Designing a minibinder against a dUTPase-like protein

The target is a dUTPase-like domain-containing protein from the barn swallow, Hirundo rustica rustica, and the sequence may cover just one domain. Its site combines largely hydrophobic strands with neighboring loops.

Target sequence: MEIYGDLLSRLAASTLGSAGVDVCTAESVVIDSDKIHKVPLDAFGPLGDGMSAFLMGRSSATIQGIMVHLGLIDADFSGQIHAMVSTPTPPLTIPKGTQIAQLVPFKSSVSRTEDRS

Starting binder, 85 residues: QNYNTEFDLENEEHLELFISGLVQFIRAGFFDVVRSLLEWARIYLKRKGDEEFARYVYRRIRERLRRNGISEVDIEWTFSILERN

Predicted structure:
Amino acid sequence: MEIYGDLLSRLAASTLGSAGVDVCTAESVVIDSDKIHKVPLDAFGPLGDGMSAFLMGRSSATIQGIMVHLGLIDADFSGQIHAMVSTPTPPLTIPKGTQIAQLVPFKSSVSRTEDRS
Amino acid sequence: QNYNTEFDLENEEHLELFISGLVQFIRAGFFDVVRSLLEWARIYLKRKGDEEFARYVYRRIRERLRRNGISEVDIEWTFSILERN
């Protein structure tokens, strides 16, 4: 399958099959229980151009026991993006700079021109 | 805050955004992304164990794909993943 999209490719799609932007942990974190932990990433909203994103885990992180729960980054979100992370084998240390997820952008907003005079 | 949150299909706003994203990625041909989203949804619905809710979600997805002109072949593929046991 070849994946082409002008906007998506400009947002960081690499060669074939990539629709997302890789994101890394912004600091070292320890997942010390079976609860979901918020893990800060090295990416900030807004993504631009009215784009929302899925925050999706990577198989390479999943194999290490880093379970990234599917997230929504709204188009108007402003601030540091966090992953919701759990592990089946606590405790687990995730070093700063670990590539644990990807942002997969899509258009979510509908333009409204329903002004009344 | 609800703008950097875990997806919850029982939240109608989240469901609408999820479905909107599915349509966009199917149209763009990003089927690896679509597969990942559908696998997530399958597991989510299986964990819920609410057959009525699952049928509601399936109906919302099928209707949206048809309204957006997605081929019956691609719709069939979508549900082969979403309803996989």
């Amino acid at each position: 399958m070849e994946i082409y999209g002008d906007l998506l490719s400009r947002l960081a799609a690499s060669t074939l099959g990539s629709a997302g932007v890789d994101v890394c942990t912004a600091e070292s974190v320890v997942i010390d229980s079976d609860k979901i932990h918020k893990v800060p990433l090295d990416a900030f909203g807004p993504l631009g151009d009215g784009m929302s994103a899925f925050l999706m885990g990577r198989s390479s992180a999943t194999i290490q026991g880093i379970m990234v729960h599917l997230g929504l980054i709204d188009a108007d979100f402003s601030g540091q993006i966090h992953a919701m992370v759990s592990t089946p084998t606590p405790p687990l240390t995730i070093p700063k700079g670990t590539q644990i997820a990807q942002l997969v952008p899509f258009k979510s907003s509908v333009s409204r021109t329903e002004d009344r005079s | 805050q609800n703008y950097n949150t875990e997806f919850d299909l029982e939240n109608e706003e989240h469901l609408e955004l999820f479905i909107s994203g599915l349509v966009q990625f199917i149209r763009a041909g990003f089927f690896d992304v679509v597969r990942s989203l559908l696998e997530w949804a399958r597991i989510y619905l299986k964990r819920k164990g609410d057959e009525e809710f699952a049928r509601y979600v399936y109906r919302r997805i099928r209707e949206r794909l048809r309204r957006n002109g997605i081929s019956e072949v691609d719709i069939e593929w979508t549900f082969s993943i979403l309803e996989r046991n």

The binder meets the site with a short strand, two helices and adjoining loops. All structures and effects on binding here are computed, not measured, and may be mistaken. Each step edits the best design so far, and only improvements are carried forward.

Problem: What does T5->L do in the binder's strand?

Solution: Predicted binding is about the same, so T5 stays. Its backbone hydrogen bond with target L72 gives way to leucine packing against target H82 and M84. The binder shifts and also loses a backbone bond to target L70, so the new packing may merely offset poorer strand pairing.

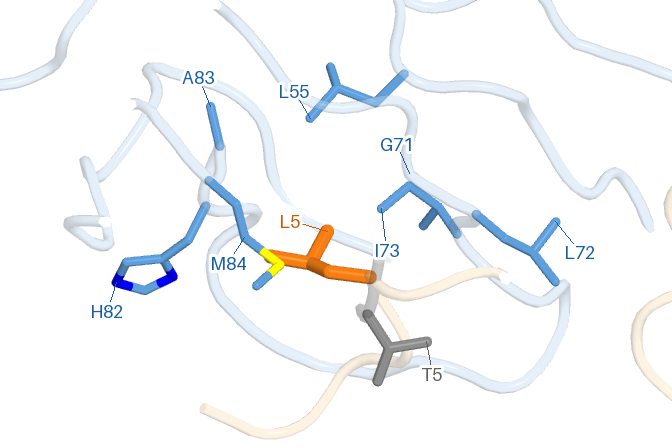
T5->L, with the old side chain gray, the new one orange, and target residues including L72, H82 and M84 blue. These views use one predicted model apiece and draw its polar contacts as dashes; the text follows the consensus of the predictions, so the two can differ.

Problem: How does F7->L fare in the loop after the strand?

Solution: Predicted binding is much stronger, and the edit is kept. Both residues lie against target F54, L70 and L72 and make a backbone hydrogen bond with L70. The unchanged contacts do not explain the gain, though leucine may fit this hydrophobic patch more easily than a rigid ring.

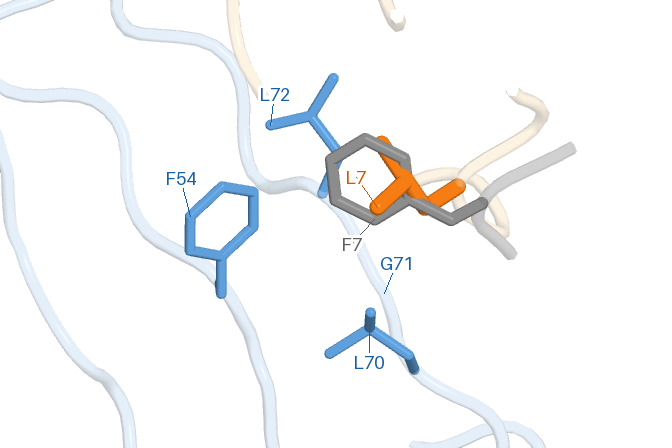
F7->L beside target F54, L70 and L72.

Problem: What follows from R27->Y in the first helix?

Solution: The calculation disfavors it. Neither residue touches the target consistently, so contacts offer no explanation. The lost charge or an effect on the binder's own helix might matter.

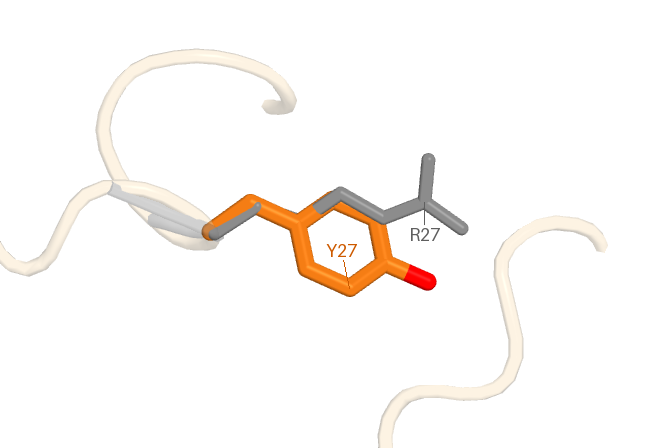
R27->Y, with the old binder overlaid on the new pose and no target residue near enough to draw.

Problem: What happens with L7->E in the loop?

Solution: Predicted binding is far weaker. Leucine's packing and backbone bond disappear, and glutamate only grazes target S59. The binder shifts, losing helix contacts with target P105, K107 and S108. A carboxylate is probably too costly to bury in this patch.

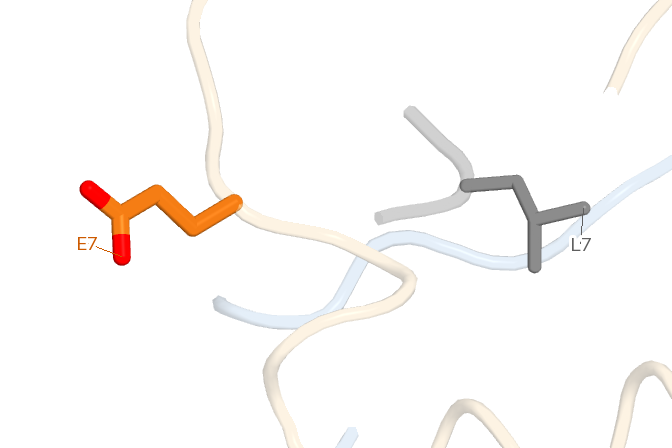
L7->E, with the old binder overlaid on the new pose and no target residue within drawing range.

Problem: How does Y3->L + L7->M + F18->D fare across the loops and first helix?

Solution: It is strongly disfavored by the calculation. Binder L7 and F18 both contact target F54 beforehand, but the variant cannot be placed reliably. Aspartate beside that aromatic ring is a plausible liability, though this step isolates no single edit.

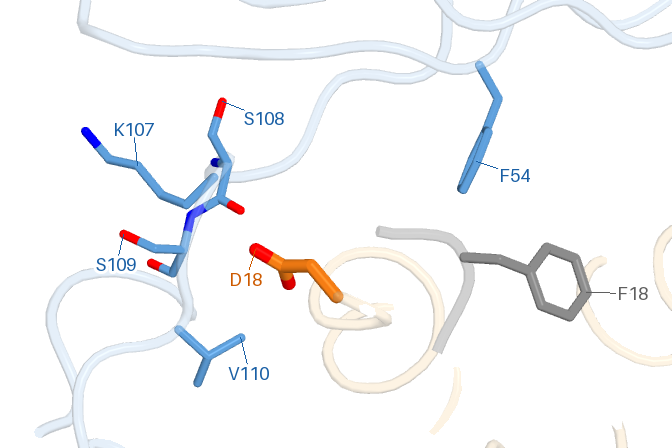
F18->D near target F54 and K107 through V110, with the variant overlaid on the earlier pose.

Problem: What does shortening a strand side chain with E6->D do?

Solution: Predicted binding weakens sharply. Glutamate rests against target M84, whereas aspartate only brushes it and target H69 through G71. Contacts from binder L7 to target F54 and binder F25 to target P105 also go. With charge unchanged, reach seems to matter.

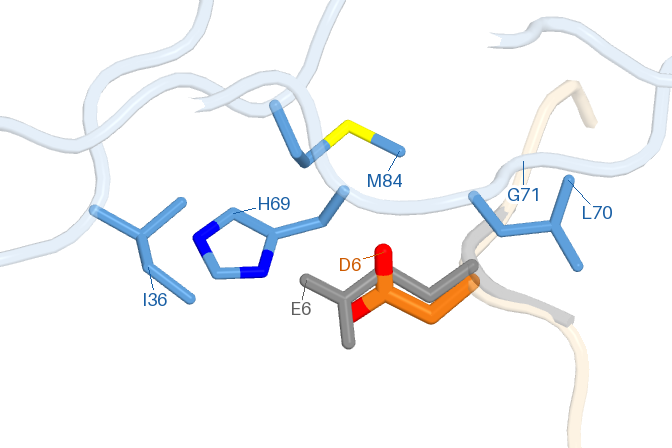
E6->D beside target H69, L70 and M84.

Problem: What is the effect of Q24->E in the first helix?

Solution: Predicted binding is weaker. Glutamine lies against target K107 and hydrogen-bonds to its backbone, while glutamate contacts target F106 instead. A charge may be unwelcome beside that ring, even with a new hydrogen bond from binder S20 to target S109.

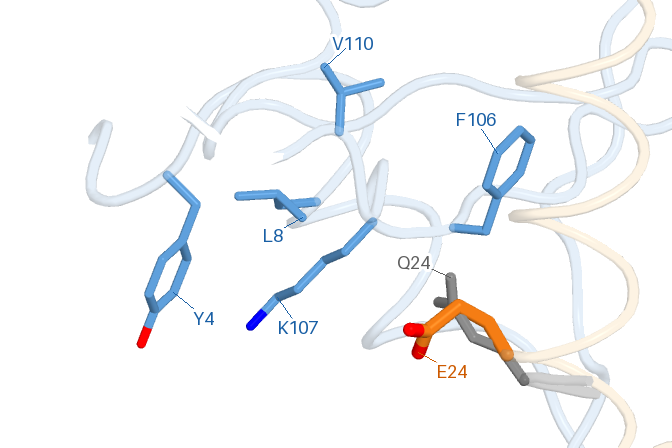
Q24->E near target F106 and K107.

Problem: What comes of N2->W + T5->M + E6->N, in and before the strand?

Solution: The calculation strongly disfavors the combination. Tryptophan only skims target F77, and asparagine retains contact with target M84. Position 5 loses its backbone bond to target L72, but leucine there loses it without a net penalty, so the cause remains uncertain.

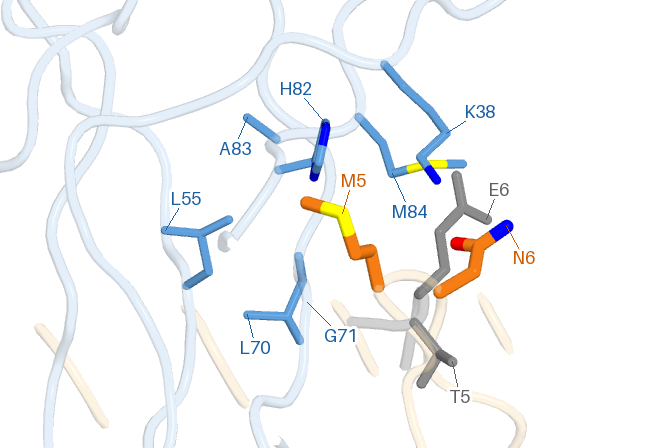
T5->M + E6->N near target L70, G71, H82 and M84.

Problem: How does trimming the first helix with Q24->A turn out?

Solution: It is disfavored by the calculation. Alanine gives up both the packing and the hydrogen bond at target K107 and scarcely reaches target F106. This position appears to benefit from a longer side chain.

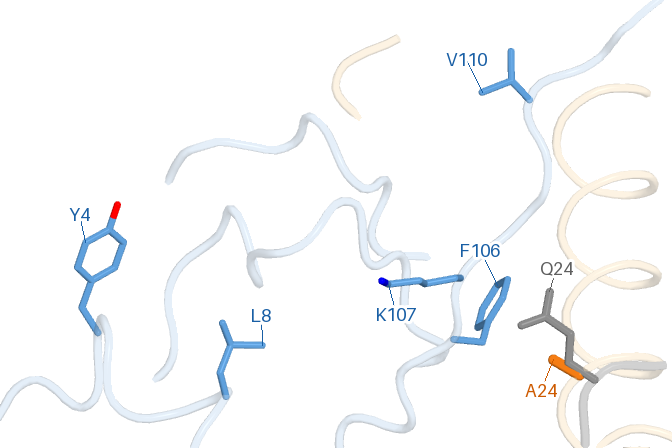
Q24->A near target F106 and K107.

Problem: What does L17->E + F18->L + F25->V do along the first helix?

Solution: Predicted binding is much weaker. In a shifted pose, glutamate gains hydrogen bonds to target S52 and S108 through V110 but approaches the like charge of target D74. Leucine at 18 still meets target F54. Valine loses phenylalanine's broad contact with target F54 and V104 through F106, only grazing V104. Repulsion and lost packing may together outweigh the new bonds.

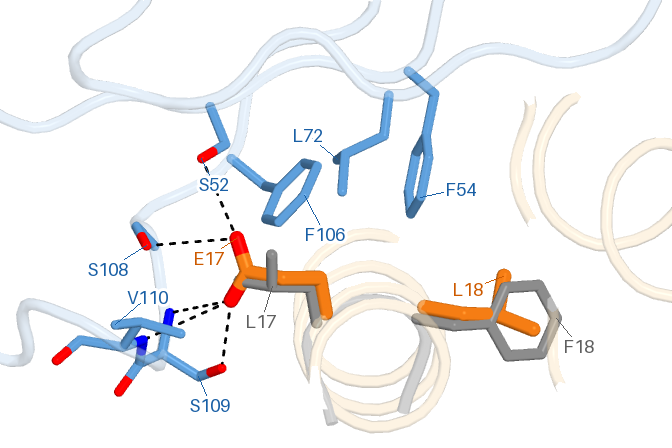
L17->E + F18->L among target S52, F54, L72, F106 and S108.

Problem: How does F18->I + R27->H + S36->L fare across both helices?

Solution: The calculation disfavors it heavily. Isoleucine keeps contact with target F54, histidine finds no lasting partner, and leucine packs more fully against target M56. Binder H14 loses target L72, but the contacts do not clearly explain so large a drop.

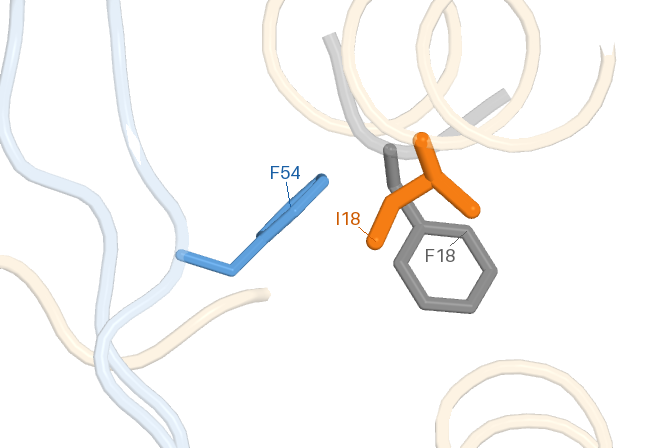
F18->I beside target F54.

Problem: What happens when L17->A shrinks a side chain in the first helix?

Solution: Predicted binding is stronger, and the edit is carried forward. Alanine still meets target L72 and F106, although it loses target S108 and binder F18 leaves target F54. A methyl group may simply fit better here, and alanine also suits a helix.

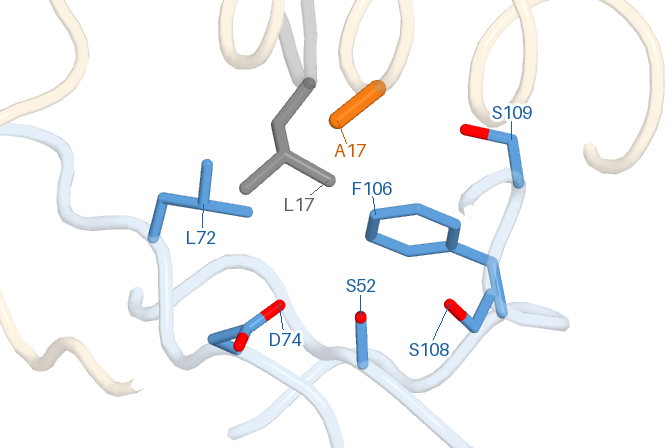
L17->A near target L72, F106 and S108.

Problem: What follows from W40->Q in the second helix?

Solution: Predicted binding becomes far weaker. Both residues touch target L70, but a polar amide probably covers it less well than a broad indole ring. Binder L7 also loses target F54 and binder F25 loses target P105, suggesting that tryptophan supports the wider interface.

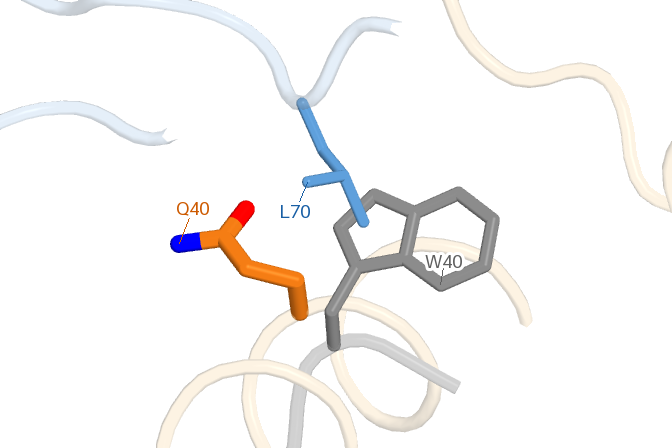
W40->Q beside target L70.

Problem: What does Y3->G + E6->I + E13->R do across the opening loop, strand and first helix?

Solution: The calculation favors it, and all three edits are kept. Arginine forms a salt bridge with target D74, where glutamate has no lasting contact. Glycine sheds tyrosine's packing but retains the backbone bond to D74. Isoleucine, well suited to strands, keeps contact with target H69 and M84. The salt bridge is an appealing explanation, but its contribution is not isolated.

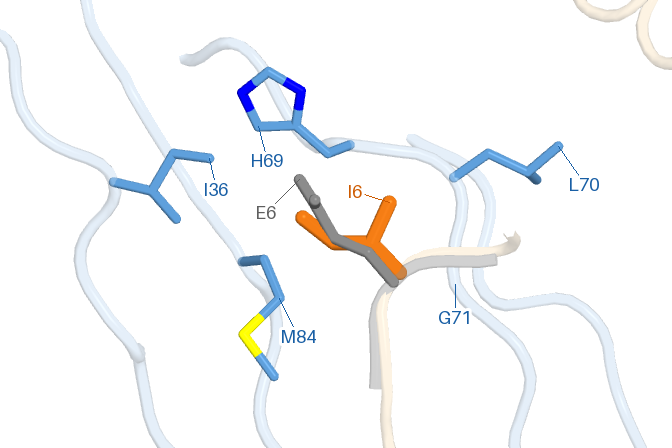
E6->I near target I36, H69 and M84.

Problem: How does S36->K fare in the second helix?

Solution: Predicted binding hardly changes, so serine stays. Lysine lies against target M56, which serine only brushes. The cost of ordering a flexible chain may cancel the added contact.

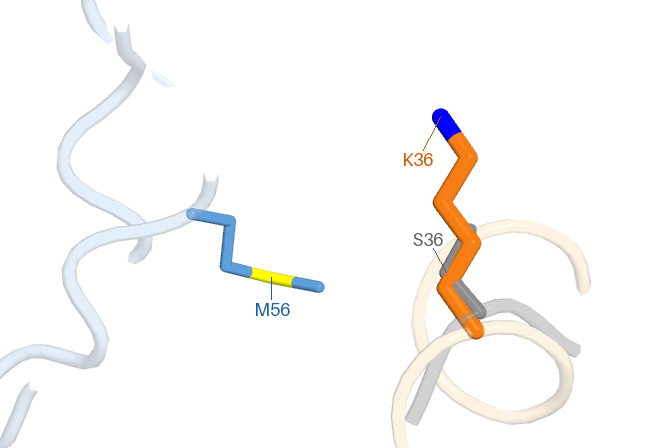
S36->K beside target M56.

Problem: What is the effect of Q1->N at the binder's tip?

Solution: The calculation has no clear preference, and glutamine remains. Asparagine touches target F77, whereas glutamine has no regular partner. A contact from a presumably mobile terminus may be worth little.

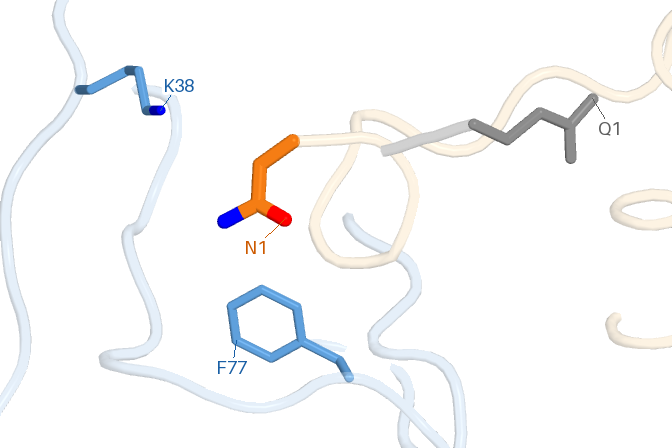
Q1->N near target K38 and F77, with the old binder overlaid on the new pose.

Problem: What does F25->M do in the first helix?

Solution: Predicted binding stays level, and phenylalanine is retained. Of the ring's partners, target F54, V104, P105 and F106, methionine keeps only V104. Meanwhile binder F18 replaces binder L7 against target F54, so repacking may compensate.

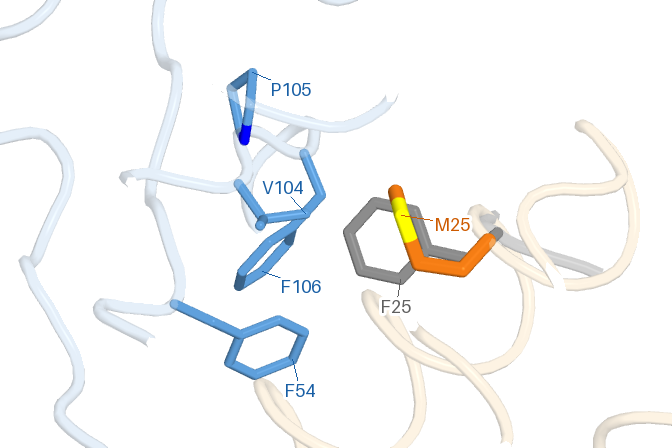
F25->M among target F54, V104, P105 and F106.

Problem: How does Q24->M turn out in the same helix?

Solution: It is neither favored nor disfavored by the calculation, so glutamine stays. Methionine keeps target F106 but loses the packing and hydrogen bond at target K107, while binder E16 gains target V110. Given the glutamate and alanine results, length without charge seems more important than that bond.

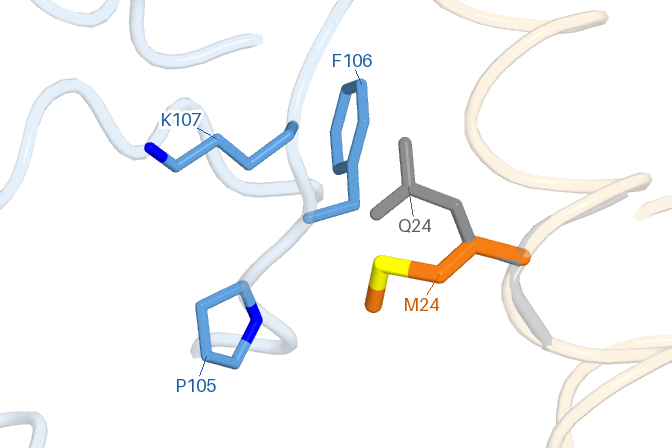
Q24->M beside target P105, F106 and K107.

Problem: What happens when F25->Y adds a hydroxyl in the first helix?

Solution: Predicted binding is essentially unchanged, and the edit is set aside. Tyrosine gains target A19 and a hydrogen bond to the backbone of target P105, but gives up target F54 and F106. Binder L7, V33 and L37 also lose contacts, so gains and losses plausibly balance.

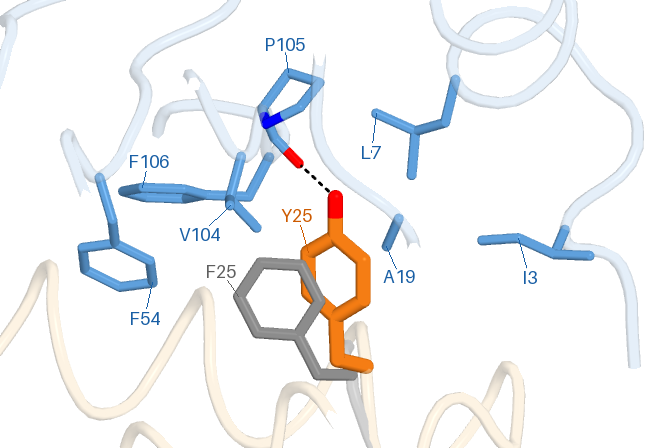
F25->Y among target A19, F54, V104, P105 and F106.

The best design overall carries Y3->G + E6->I + F7->L + E13->R + L17->A. Its predicted binding is far stronger than the starting binder's, and its interface is modelled with confidence.

Final sequence: QNGNTILDLENERHLEAFISGLVQFIRAGFFDVVRSLLEWARIYLKRKGDEEFARYVYRRIRERLRRNGISEVDIEWTFSILERN

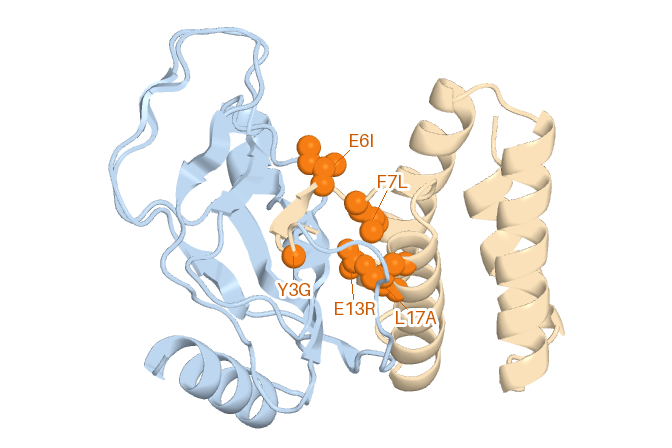
The final complex, with the target pale blue, the binder pale orange, and side chains that differ from the start as orange spheres.

The predictions favor a binder whose backbone at positions 3, 5 and 7 pairs with target D74, L72 and L70, with binder N4 bonding to the backbone of target H82. They prefer leucine at 7, enough reach at 6 to cover target M84, a small residue at 17 and a long, uncharged one at 24. Arginine at 13, facing target D74, belongs to a favored combination.

In the modelled hydrophobic interface, binder F25, V33, L37 and W40 cover target F54, M56, L70 and V104 through F106. Position 25 accepts phenylalanine, tyrosine or methionine, while 40 strongly prefers tryptophan to glutamine. The predictions argue against glutamate at 7 or 24, aspartate at 6, and assuming that extra contacts alone make a better design.